# Designing a nanobody against a cotton SUMO-conjugating enzyme

The surface this nanobody covers is a stretch of helix and its neighbouring loops, where nonpolar side chains lie among polar and charged ones. It belongs to SUMO-conjugating enzyme SCE1-like isoform X1 from Gossypium (cotton).

Target sequence: MLQTNWEGGYFPLTLYFSEDYPSKPPKCKFPQSFFHPNVYPSGTICLSILNEDSGWRPAITVKQILVVIQDLLDARNAADPAQAEGYNILIHDADEYKRRVRLQAKQYPPLV

Starting nanobody, 123 residues: QVQLQESGGGLVQAGGSLRLTCALSERNLNGYPLGWFRQPPGKEREFVASLISRAGITHYTDSVKGRFTISRDNAENTLYLQMNSLKTEDTAVYYCAAGFLNAGYSASEYTYWGQGTQVTVSS

The two are predicted to dock like this:
């Protein structure tokens, strides 16, 4: 289990590697119902580099995956939402979006 | 709104080198795909190279591997394509492009485009 920092929270990130790795990407998951427009309700992260049919290449390292995931959290992509709630809030009410992100972050303080 | 402006195209002999430059209007594109595409005469626009700059992820179409290098200068906010050992089949209009993190290697997946710069490789 790994952690990534976003808006003051430290969110657990789990990478699942299949027998076909590195030919197939790992499945990368945040906790179920994690609030972010590009994270499915299951917690699965939606990125082209994590999609075998799109941007995945076997030479992509775990370190590179973690860097891209951090950039996704900071930037997010409203054009391809993975969850309706986060998407609708992001496009209609930026202040409410920030409030929801910070409220979620309080639930994930740094580990001791 | 991201604006992109290519420069550095021109006429070059086969075996020569050329460096294309793409000026970017937006600094915070780290982690987002930046790419070069080209449109040969009478053909559709095709993928050449891509870069996710902070992660350092690059990809090249097979025909340019080992000859072309994509890079970015963060201080100048500029994307480059170094083209070495040029061949006549490299003749095309070259475009720089920027996409979101769901973009892979297809032109239809990229959102922002430059105007293009002509590269002509003579034998």
């Amino acid at each position: 289990m790994l952690q990534t920092n976003w808006e003051g929270g430290y969110f657990p990130l789990t990478l699942y590697f299949s027998e076909d790795y590195p030919s197939k990407p790992p499945k990368c998951k945040f906790p179920q119902s994690f609030f972010h427009p590009n994270v499915y309700p299951s917690g699965t992260i939606c990125l082209s580099i994590l999609n075998e049919d799109s941007g995945w290449r076997p030479a992509i390292t775990v370190k590179q995956i973690l860097v891209v995931i951090q950039d996704l959290l900071d930037a997010r992509n409203a054009a391809d939402p993975a969850q309706a709630e986060g998407y609708n809030i992001l496009i209609h009410d930026a202040d409410e979006y920030k409030r929801r992100v910070r409220l979620q972050a309080k639930q994930y303080p740094p580990l001791v | 709104q991201v604006q992109l402006q290519e420069s550095g195209g021109g006429l070059v002999q086969a075996g020569g080198s050329l460096r294309l430059t793409c000026a970017l209007s937006e600094r915070n594109l780290n982690g987002y795909p930046l790419g070069w595409f080209r449109q040969p005469p009478g053909k559709e626009r095709e993928f050449v190279a891509s870069l996710i700059s902070r992660a350092g992820i690059t990809h090249y179409t097979d025909s340019v591997k080992g000859r072309f290098t994509i890079s970015r200068d963060n201080a100048e906010n500029t994307l480059y394509l170094q083209m070495n050992s040029l061949k006549t089949e490299d003749t095309a209009v070259y475009y720089c492009a920027a996409g979101f993190l769901n973009a892979g290697y297809s032109a239809s997946e990229y959102t922002y485009w430059g105007q293009g710069t002509q590269v002509t490789v003579s034998s």

Residues are numbered sequentially along each chain, not by an antibody scheme, and CDR1, CDR2 and CDR3 are the nanobody's binding loops. Nothing here is measured in a laboratory: structures and effects on binding alike are computed. Each variant mutates the binder and is compared with the baseline, the best design up to that point.

## Asparagine 102 to arginine

In terms of binding, is asparagine 102 to arginine an improvement or a regression?

It is a large predicted regression, so the starting design remains the baseline. In CDR3, Asn102 hydrogen-bonds to the target's Asn77 and Asp80. The arginine variant cannot be placed reliably on the target, perhaps because the long, charged side chain does not fit here, even with an aspartate nearby.

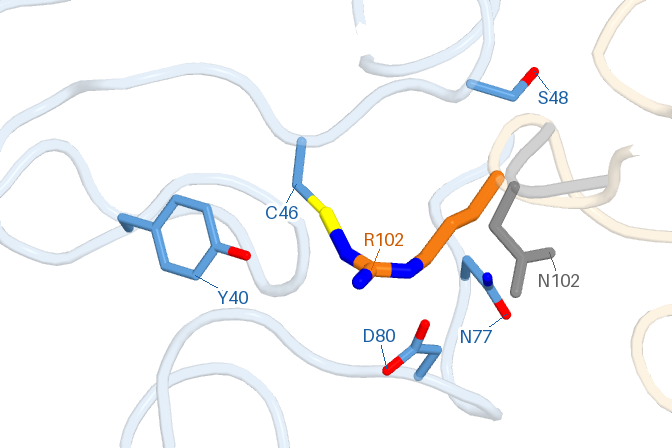
Asparagine 102 to arginine, with the old side chain gray, the new one orange and target residues, including Asn77 and Asp80, blue. Dashes in these pictures mark polar contacts in a single prediction; the text counts only contacts that most of the models share.

## Proline 33 to isoleucine and phenylalanine 100 to serine

Do proline 33 to isoleucine and phenylalanine 100 to serine together weaken binding?

No, they are predicted to strengthen it, and both enter the baseline. Position 33, in CDR1, has no lasting target contact with either residue. In CDR3, Phe100 rests against the target's Asn77 and Ala79, which serine only grazes. The binder's Asn102 moves its hydrogen bond from the side chain of target Asp80 to its backbone, while the binder's Leu101 and Tyr105 give up some contact. These changes do not clearly explain the gain, and neither mutation can be credited alone.

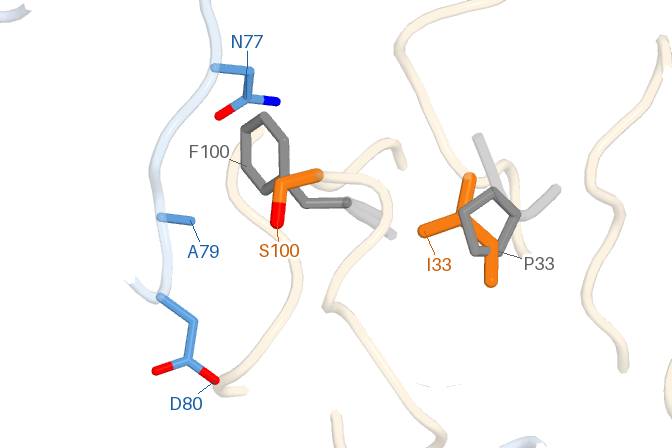
Phenylalanine 100 to serine and proline 33 to isoleucine, with target Asn77, Ala79 and Asp80.

## Arginine 54 to aspartate and serine 100 to arginine

What do arginine 54 to aspartate and serine 100 to arginine mean for target engagement?

Much weaker engagement is predicted, and the baseline stands. Arg54, in CDR2, forms a salt bridge with the target's Asp71, whereas aspartate puts negative charge beside negative charge. The binder's new Arg100 hydrogen-bonds to target Asn77 and lies along that loop. Repulsion at Asp71 is a plausible cause of the loss, though the mutations are not tested separately.

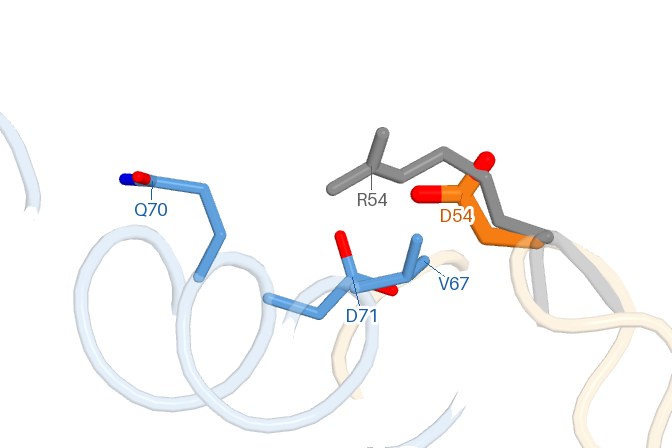
Arginine 54 to aspartate, with target Val67, Gln70 and Asp71.

## Glycine 56 to asparagine

Could glycine 56 to asparagine give the binder a tighter hold?

No, the modelled hold stays similar, and glycine is retained. Either residue at this CDR2 position only brushes the target's Gln64, so the added amide has little to work with. The binder's Tyr105 regains a hydrogen bond to the backbone of target Gly55, without evident benefit.

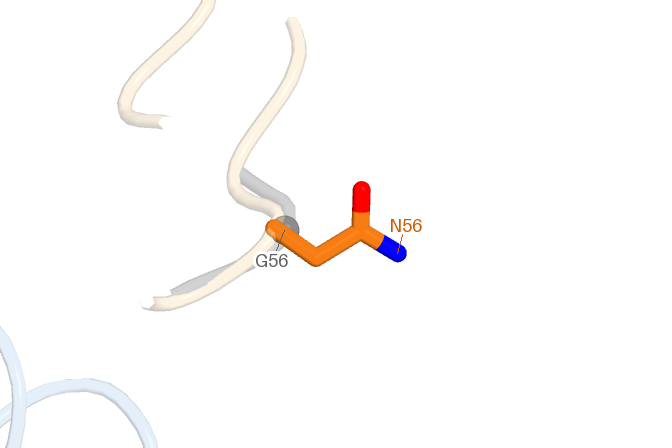
Glycine 56 to asparagine, with no target residue close enough to draw.

## Glycine 31 to serine

What is the call on glycine 31 to serine: keep, cut or indifferent?

Indifferent: predicted binding is flat, and the baseline keeps glycine. Gly31, in CDR1, skims the target's Asp71, Ala75 and Asn77. Serine settles against Ala75, and its backbone hydrogen-bonds to Asn77. Added contacts evidently need not add up to a better design.

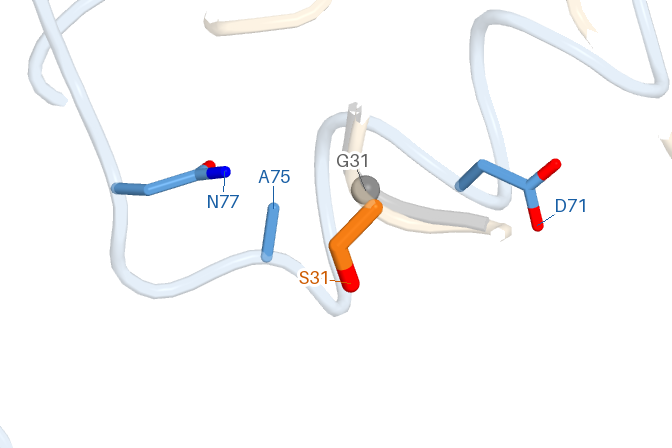
Glycine 31 to serine, with target Asp71, Ala75 and Asn77.

## Tyrosine 105 to phenylalanine

Is tyrosine 105 to phenylalanine an improvement or a regression over the baseline?

It is a predicted improvement and is carried forward. Without its hydroxyl, this CDR3 ring shifts from the target's Gly55 to Ser54. The binder's His59 now lies against Gly55 and hydrogen-bonds to its backbone, and the binder's Asn30 meets target Asp71, although contacts with target Gln64 and Asp80 are lost. The gain may come from this wider resettling more than from the ring itself.

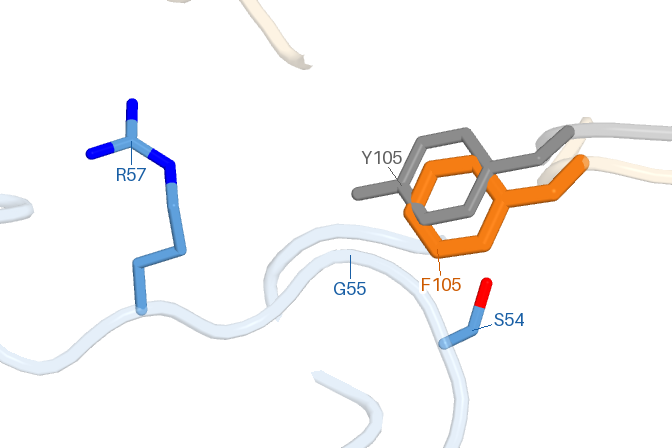
Tyrosine 105 to phenylalanine, with target Ser54, Gly55 and Arg57.

## Asparagine 102 to threonine

Does asparagine 102 to threonine weaken binding?

No, computed binding looks unaffected, and asparagine stays. In this baseline, Asn102 touches the target's Cys46 and Leu47 and hydrogen-bonds to the backbone of Ser48. Threonine lacks that bond and sits against target Asn38, Cys46 and Asp80. One small, neutral polar residue seems able to stand in for another.

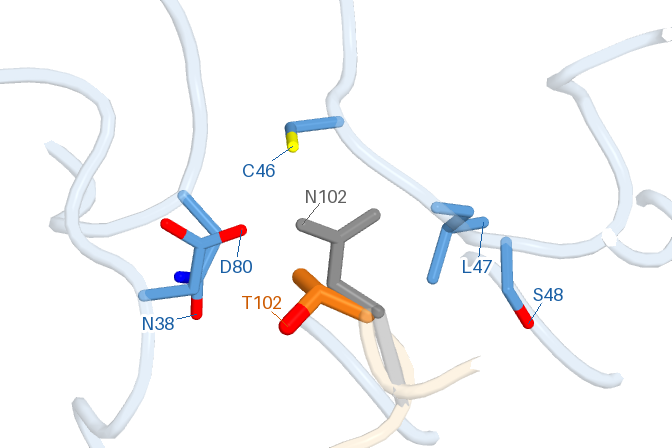
Asparagine 102 to threonine, with target Asn38, Cys46, Leu47, Ser48 and Asp80.

## Glycine 56 to arginine

How does glycine 56 to arginine affect target engagement?

No change is expected, so the mutation is not adopted. Despite its length and charge, arginine makes only the same glancing contact with target Gln64 as glycine. The side chain probably points into solvent.

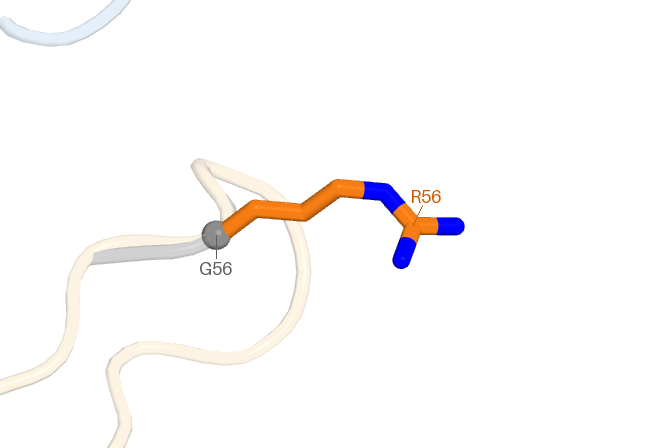
Glycine 56 to arginine, with no target residue near enough to show.

## Leucine 101 to isoleucine

Could leucine 101 to isoleucine tighten the binder's hold?

No, the predicted hold is similar, and leucine remains. Leu101, in CDR3, nestles among the target's Leu47, Val68, Asp71 and Leu72, while its backbone hydrogen-bonds to Ser48. Isoleucine keeps only the contacts with Val68 and Leu72, but the binder's Asn102 takes up backbone pairing with Ser48. Preserving both nonpolar contact and that pairing may be why the swap is tolerated.

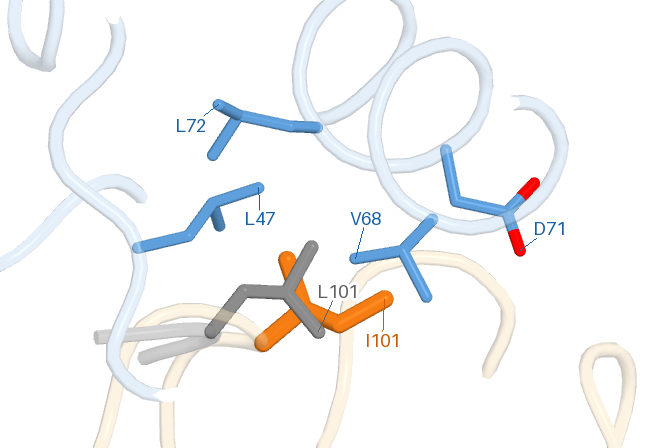
Leucine 101 to isoleucine, with target Leu47, Val68, Asp71 and Leu72.

## Leucine 101 to aspartate

Keep, cut or indifferent: which fits leucine 101 to aspartate?

Cut, because predicted binding worsens greatly. No dependable bound arrangement emerges, so there are no new contacts to inspect. The likely trouble is that aspartate would bury a charge among the target's Leu47, Val68 and Leu72, close to the already negative Asp71.

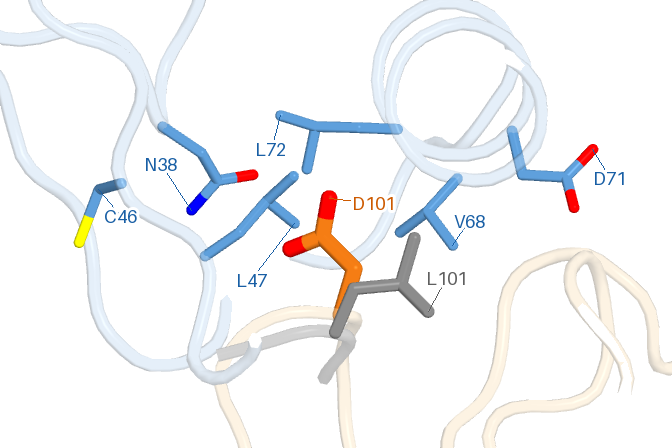
Leucine 101 to aspartate, laid onto the baseline's pose, with target Leu47, Val68, Asp71 and Leu72.

## Serine 100 to tyrosine and phenylalanine 105 to lysine

Is serine 100 to tyrosine, paired with phenylalanine 105 to lysine, an improvement or a regression?

It is a predicted regression, and neither mutation is kept. The binder's Ser100 touches target Ala79 and hydrogen-bonds to Asp80; tyrosine lies against Asn77 and Ala79 but forfeits that bond. Lysine hardly reaches target Ser54, where the phenylalanine ring rests in the baseline. Hydrogen bonds to the target backbone at Val67 and Ser48 also disappear. Either mutation, or both, could be responsible.

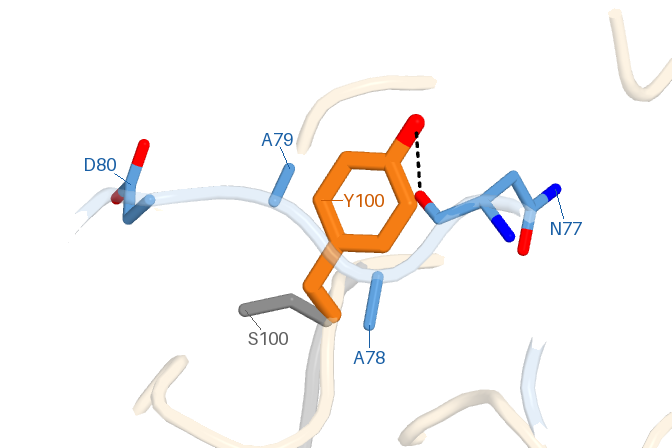
Serine 100 to tyrosine, with target Asn77, Ala78, Ala79 and Asp80.

## Isoleucine 57 to arginine

Does isoleucine 57 to arginine weaken binding?

Yes, it is predicted to do so severely, and isoleucine stays. The binder's Ile57, in CDR2, fits against the target's Ile49, Ile60 and Gln64. With arginine, the position of the binder becomes uncertain. A long, positive side chain probably suits neither this largely nonpolar patch nor the target's own Arg57 nearby.

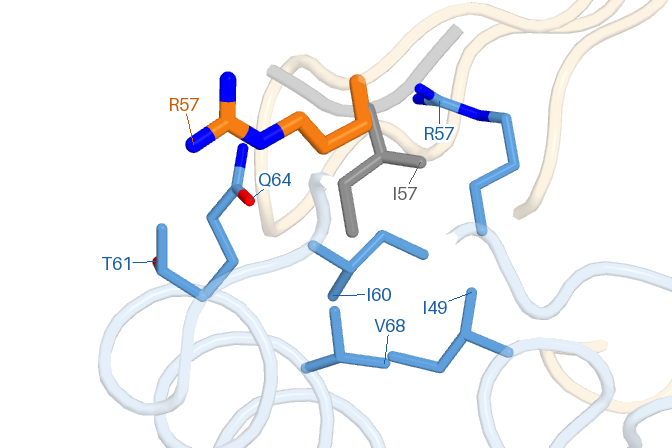
Isoleucine 57 to arginine, laid onto the baseline's pose, with target Ile49, Arg57, Ile60 and Gln64.

## Alanine 103 to tyrosine

What is the consequence of alanine 103 to tyrosine for target engagement?

Weaker engagement is expected, so the baseline is unchanged. The backbone of this CDR3 residue hydrogen-bonds to target Ser48 in either case. The ring adds contact with the target's Ala79 and Asp80, but the binder's Ser100 loses its contacts with those same residues. This suggests that the extra bulk displaces part of the loop.

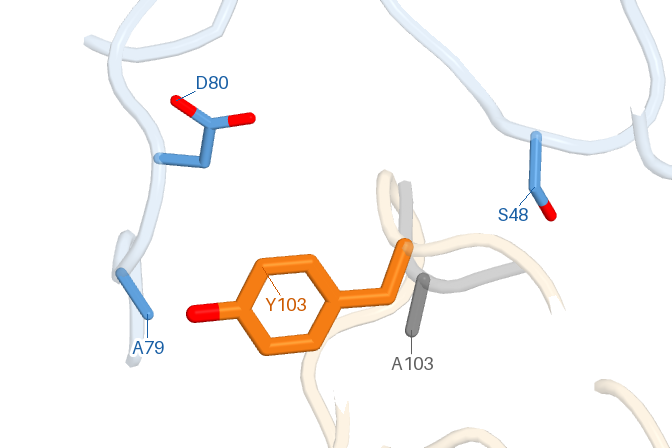
Alanine 103 to tyrosine, with target Ser48, Ala79 and Asp80.

## Alanine 103 to lysine

Could alanine 103 to lysine give a tighter hold on the target?

No, the modelled hold is looser, and alanine is retained. Lysine keeps the backbone bond to target Ser48 and even forms a salt bridge with Asp80. As with tyrosine, however, the binder's Ser100 leaves target Ala79, its Asn30 leaves target Asp71, and CDR2 contacts rearrange. Similar results from such different side chains point to size as the problem.

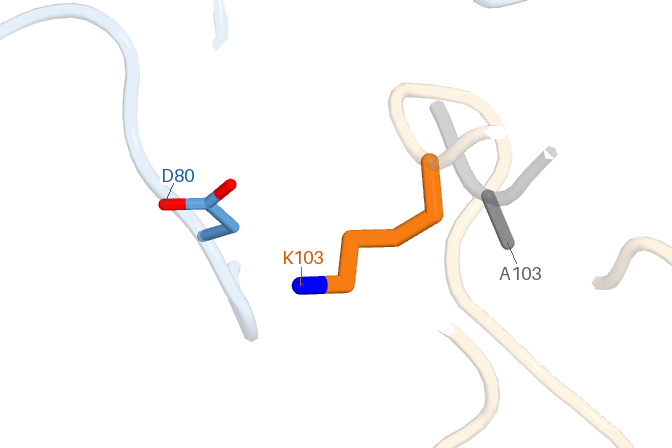
Alanine 103 to lysine, with target Asp80.

## Glycine 56 to threonine

Is glycine 56 to threonine one to keep, one to cut or a matter of indifference?

It is a matter of indifference: computed binding is flat, and glycine stays. Like glycine, threonine scarcely meets target Gln64. The binder's Ala55 gains contact with Gln64 while its Arg54 and Ser100 lose some interactions, with no apparent net effect.

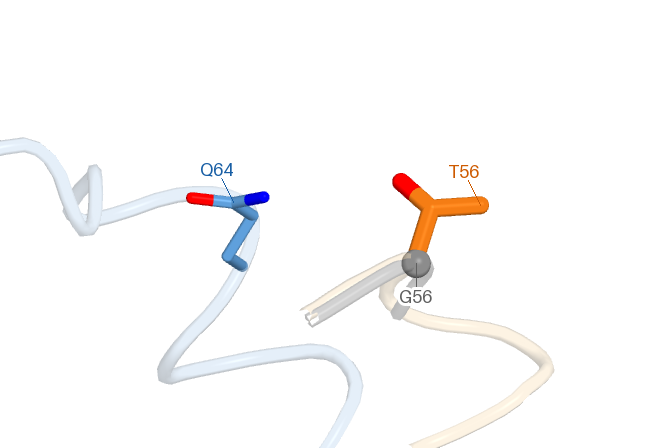
Glycine 56 to threonine, with target Gln64.

## Tyrosine 32 to isoleucine

For binding, is tyrosine 32 to isoleucine an improvement or a regression?

It is a predicted regression and is dropped. Tyr32, in CDR1, leans on the target's Asn77, whereas the shorter isoleucine finds no consistent contact. The binder's Arg54 also loses its bond to the backbone of target Val67, and its Asn102 leaves target Leu47. The ring may therefore help support the neighbouring loops.

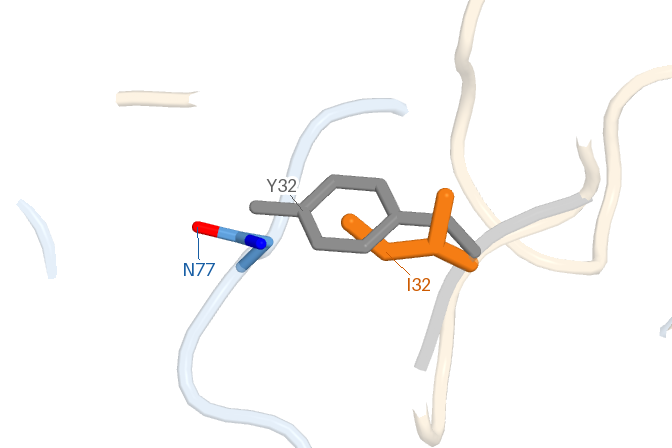
Tyrosine 32 to isoleucine, with target Asn77.

## Asparagine 102 to glutamine

Does asparagine 102 to glutamine weaken binding?

No, it is predicted to strengthen it, and this variant becomes the baseline. Asparagine touches the target's Cys46 and Leu47 and bonds to the backbone of Ser48. Glutamine instead spans target Asn38, Cys46 and Asp80 and hydrogen-bonds to the backbone of Cys46. Threonine touches the same residues without that bond or any gain, which suggests that the longer reach of the neutral amide matters.

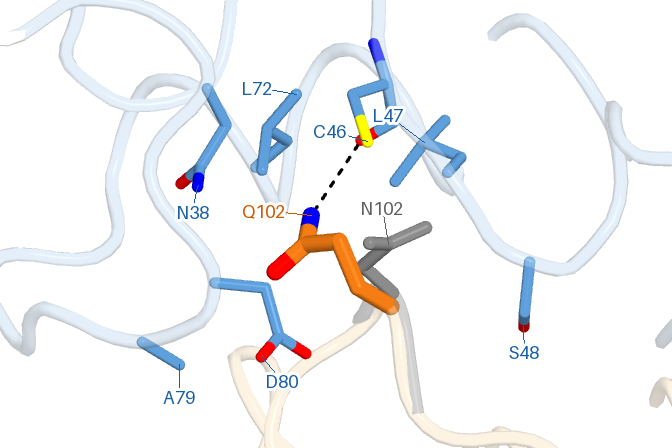
Asparagine 102 to glutamine, with target Asn38, Cys46, Leu47, Ser48 and Asp80.

## Glutamine 102 to glutamate

What does glutamine 102 to glutamate do to target engagement?

Engagement is predicted to weaken, so glutamine stays. Glutamate has nearly the same shape, but its charged side chain cannot donate a hydrogen bond. It leaves the target's Asn38 and Cys46 and bonds to the backbone of Ala79 and Asp80. Losing the Cys46 bond and bringing negative charge near Asp80 may both contribute.

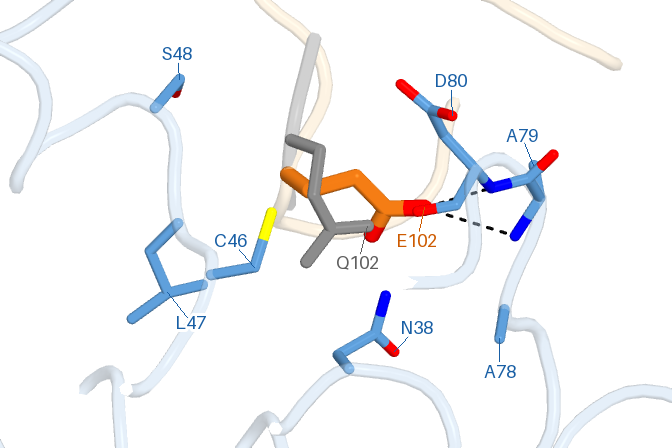
Glutamine 102 to glutamate, with target Asn38, Cys46, Ala79 and Asp80.

## Glycine 56 to asparagine alongside Gln102

With Gln102 and Phe105 now in the binder, could glycine 56 to asparagine tighten the hold?

No, the predicted hold again stays similar, and glycine is kept. Both residues only graze target Gln64, consistent with a position at the edge of the interface.

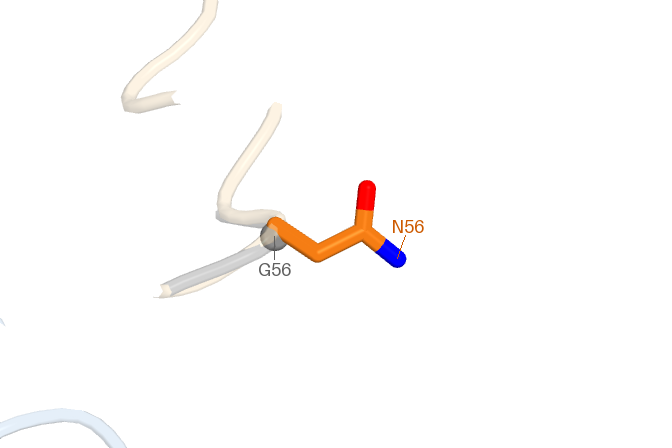
Glycine 56 to asparagine, with no target residue within drawing range.

## The resulting design

The best design carries proline 33 to isoleucine, phenylalanine 100 to serine, asparagine 102 to glutamine and tyrosine 105 to phenylalanine. It is predicted to bind far better than the starting nanobody, with moderate confidence in the modelled interface.

Its sequence: QVQLQESGGGLVQAGGSLRLTCALSERNLNGYILGWFRQPPGKEREFVASLISRAGITHYTDSVKGRFTISRDNAENTLYLQMNSLKTEDTAVYYCAAGSLQAGFSASEYTYWGQGTQVTVSS

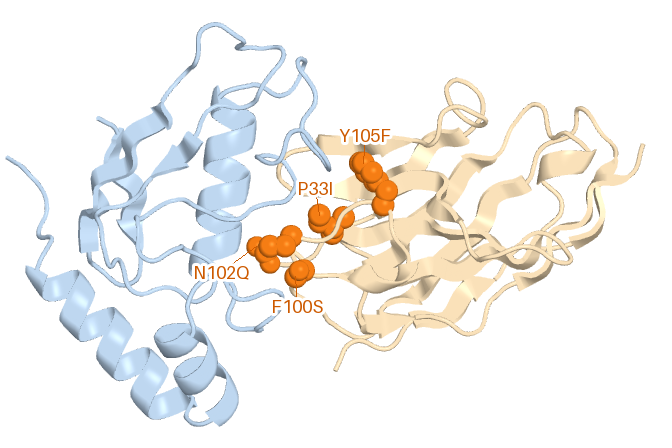
The whole complex, with the target pale blue, the binder pale orange and side chains that differ from the start as orange spheres.

## What this target wants from a binder

The predictions favor nonpolar anchors in CDR2 and CDR3: Ile57 against the target's Ile49 and Ile60, and leucine or isoleucine at 101 against its Val68 and Leu72. Around these, the CDR3 backbone hydrogen-bonds to target Ser48, and the binder's Arg54 pairs with target Asp71. Binder position 102 does best with a neutral polar side chain, especially glutamine, which reaches the backbone of target Cys46.

Elsewhere on the binder, they favor a small alanine at 103, phenylalanine over tyrosine at 105 and tyrosine over isoleucine at 32. Ser100 and Ile33 are supported only as a pair. Positions 31 and 56 tolerate the replacements tried but gain nothing from them.

The changes to avoid, on these predictions, are charge at binder positions 57, 101 or 102, bulk at 103 and probably an acidic residue at 54. A new salt bridge or hydrogen bond is not enough by itself, and has to be weighed against the contacts it disturbs.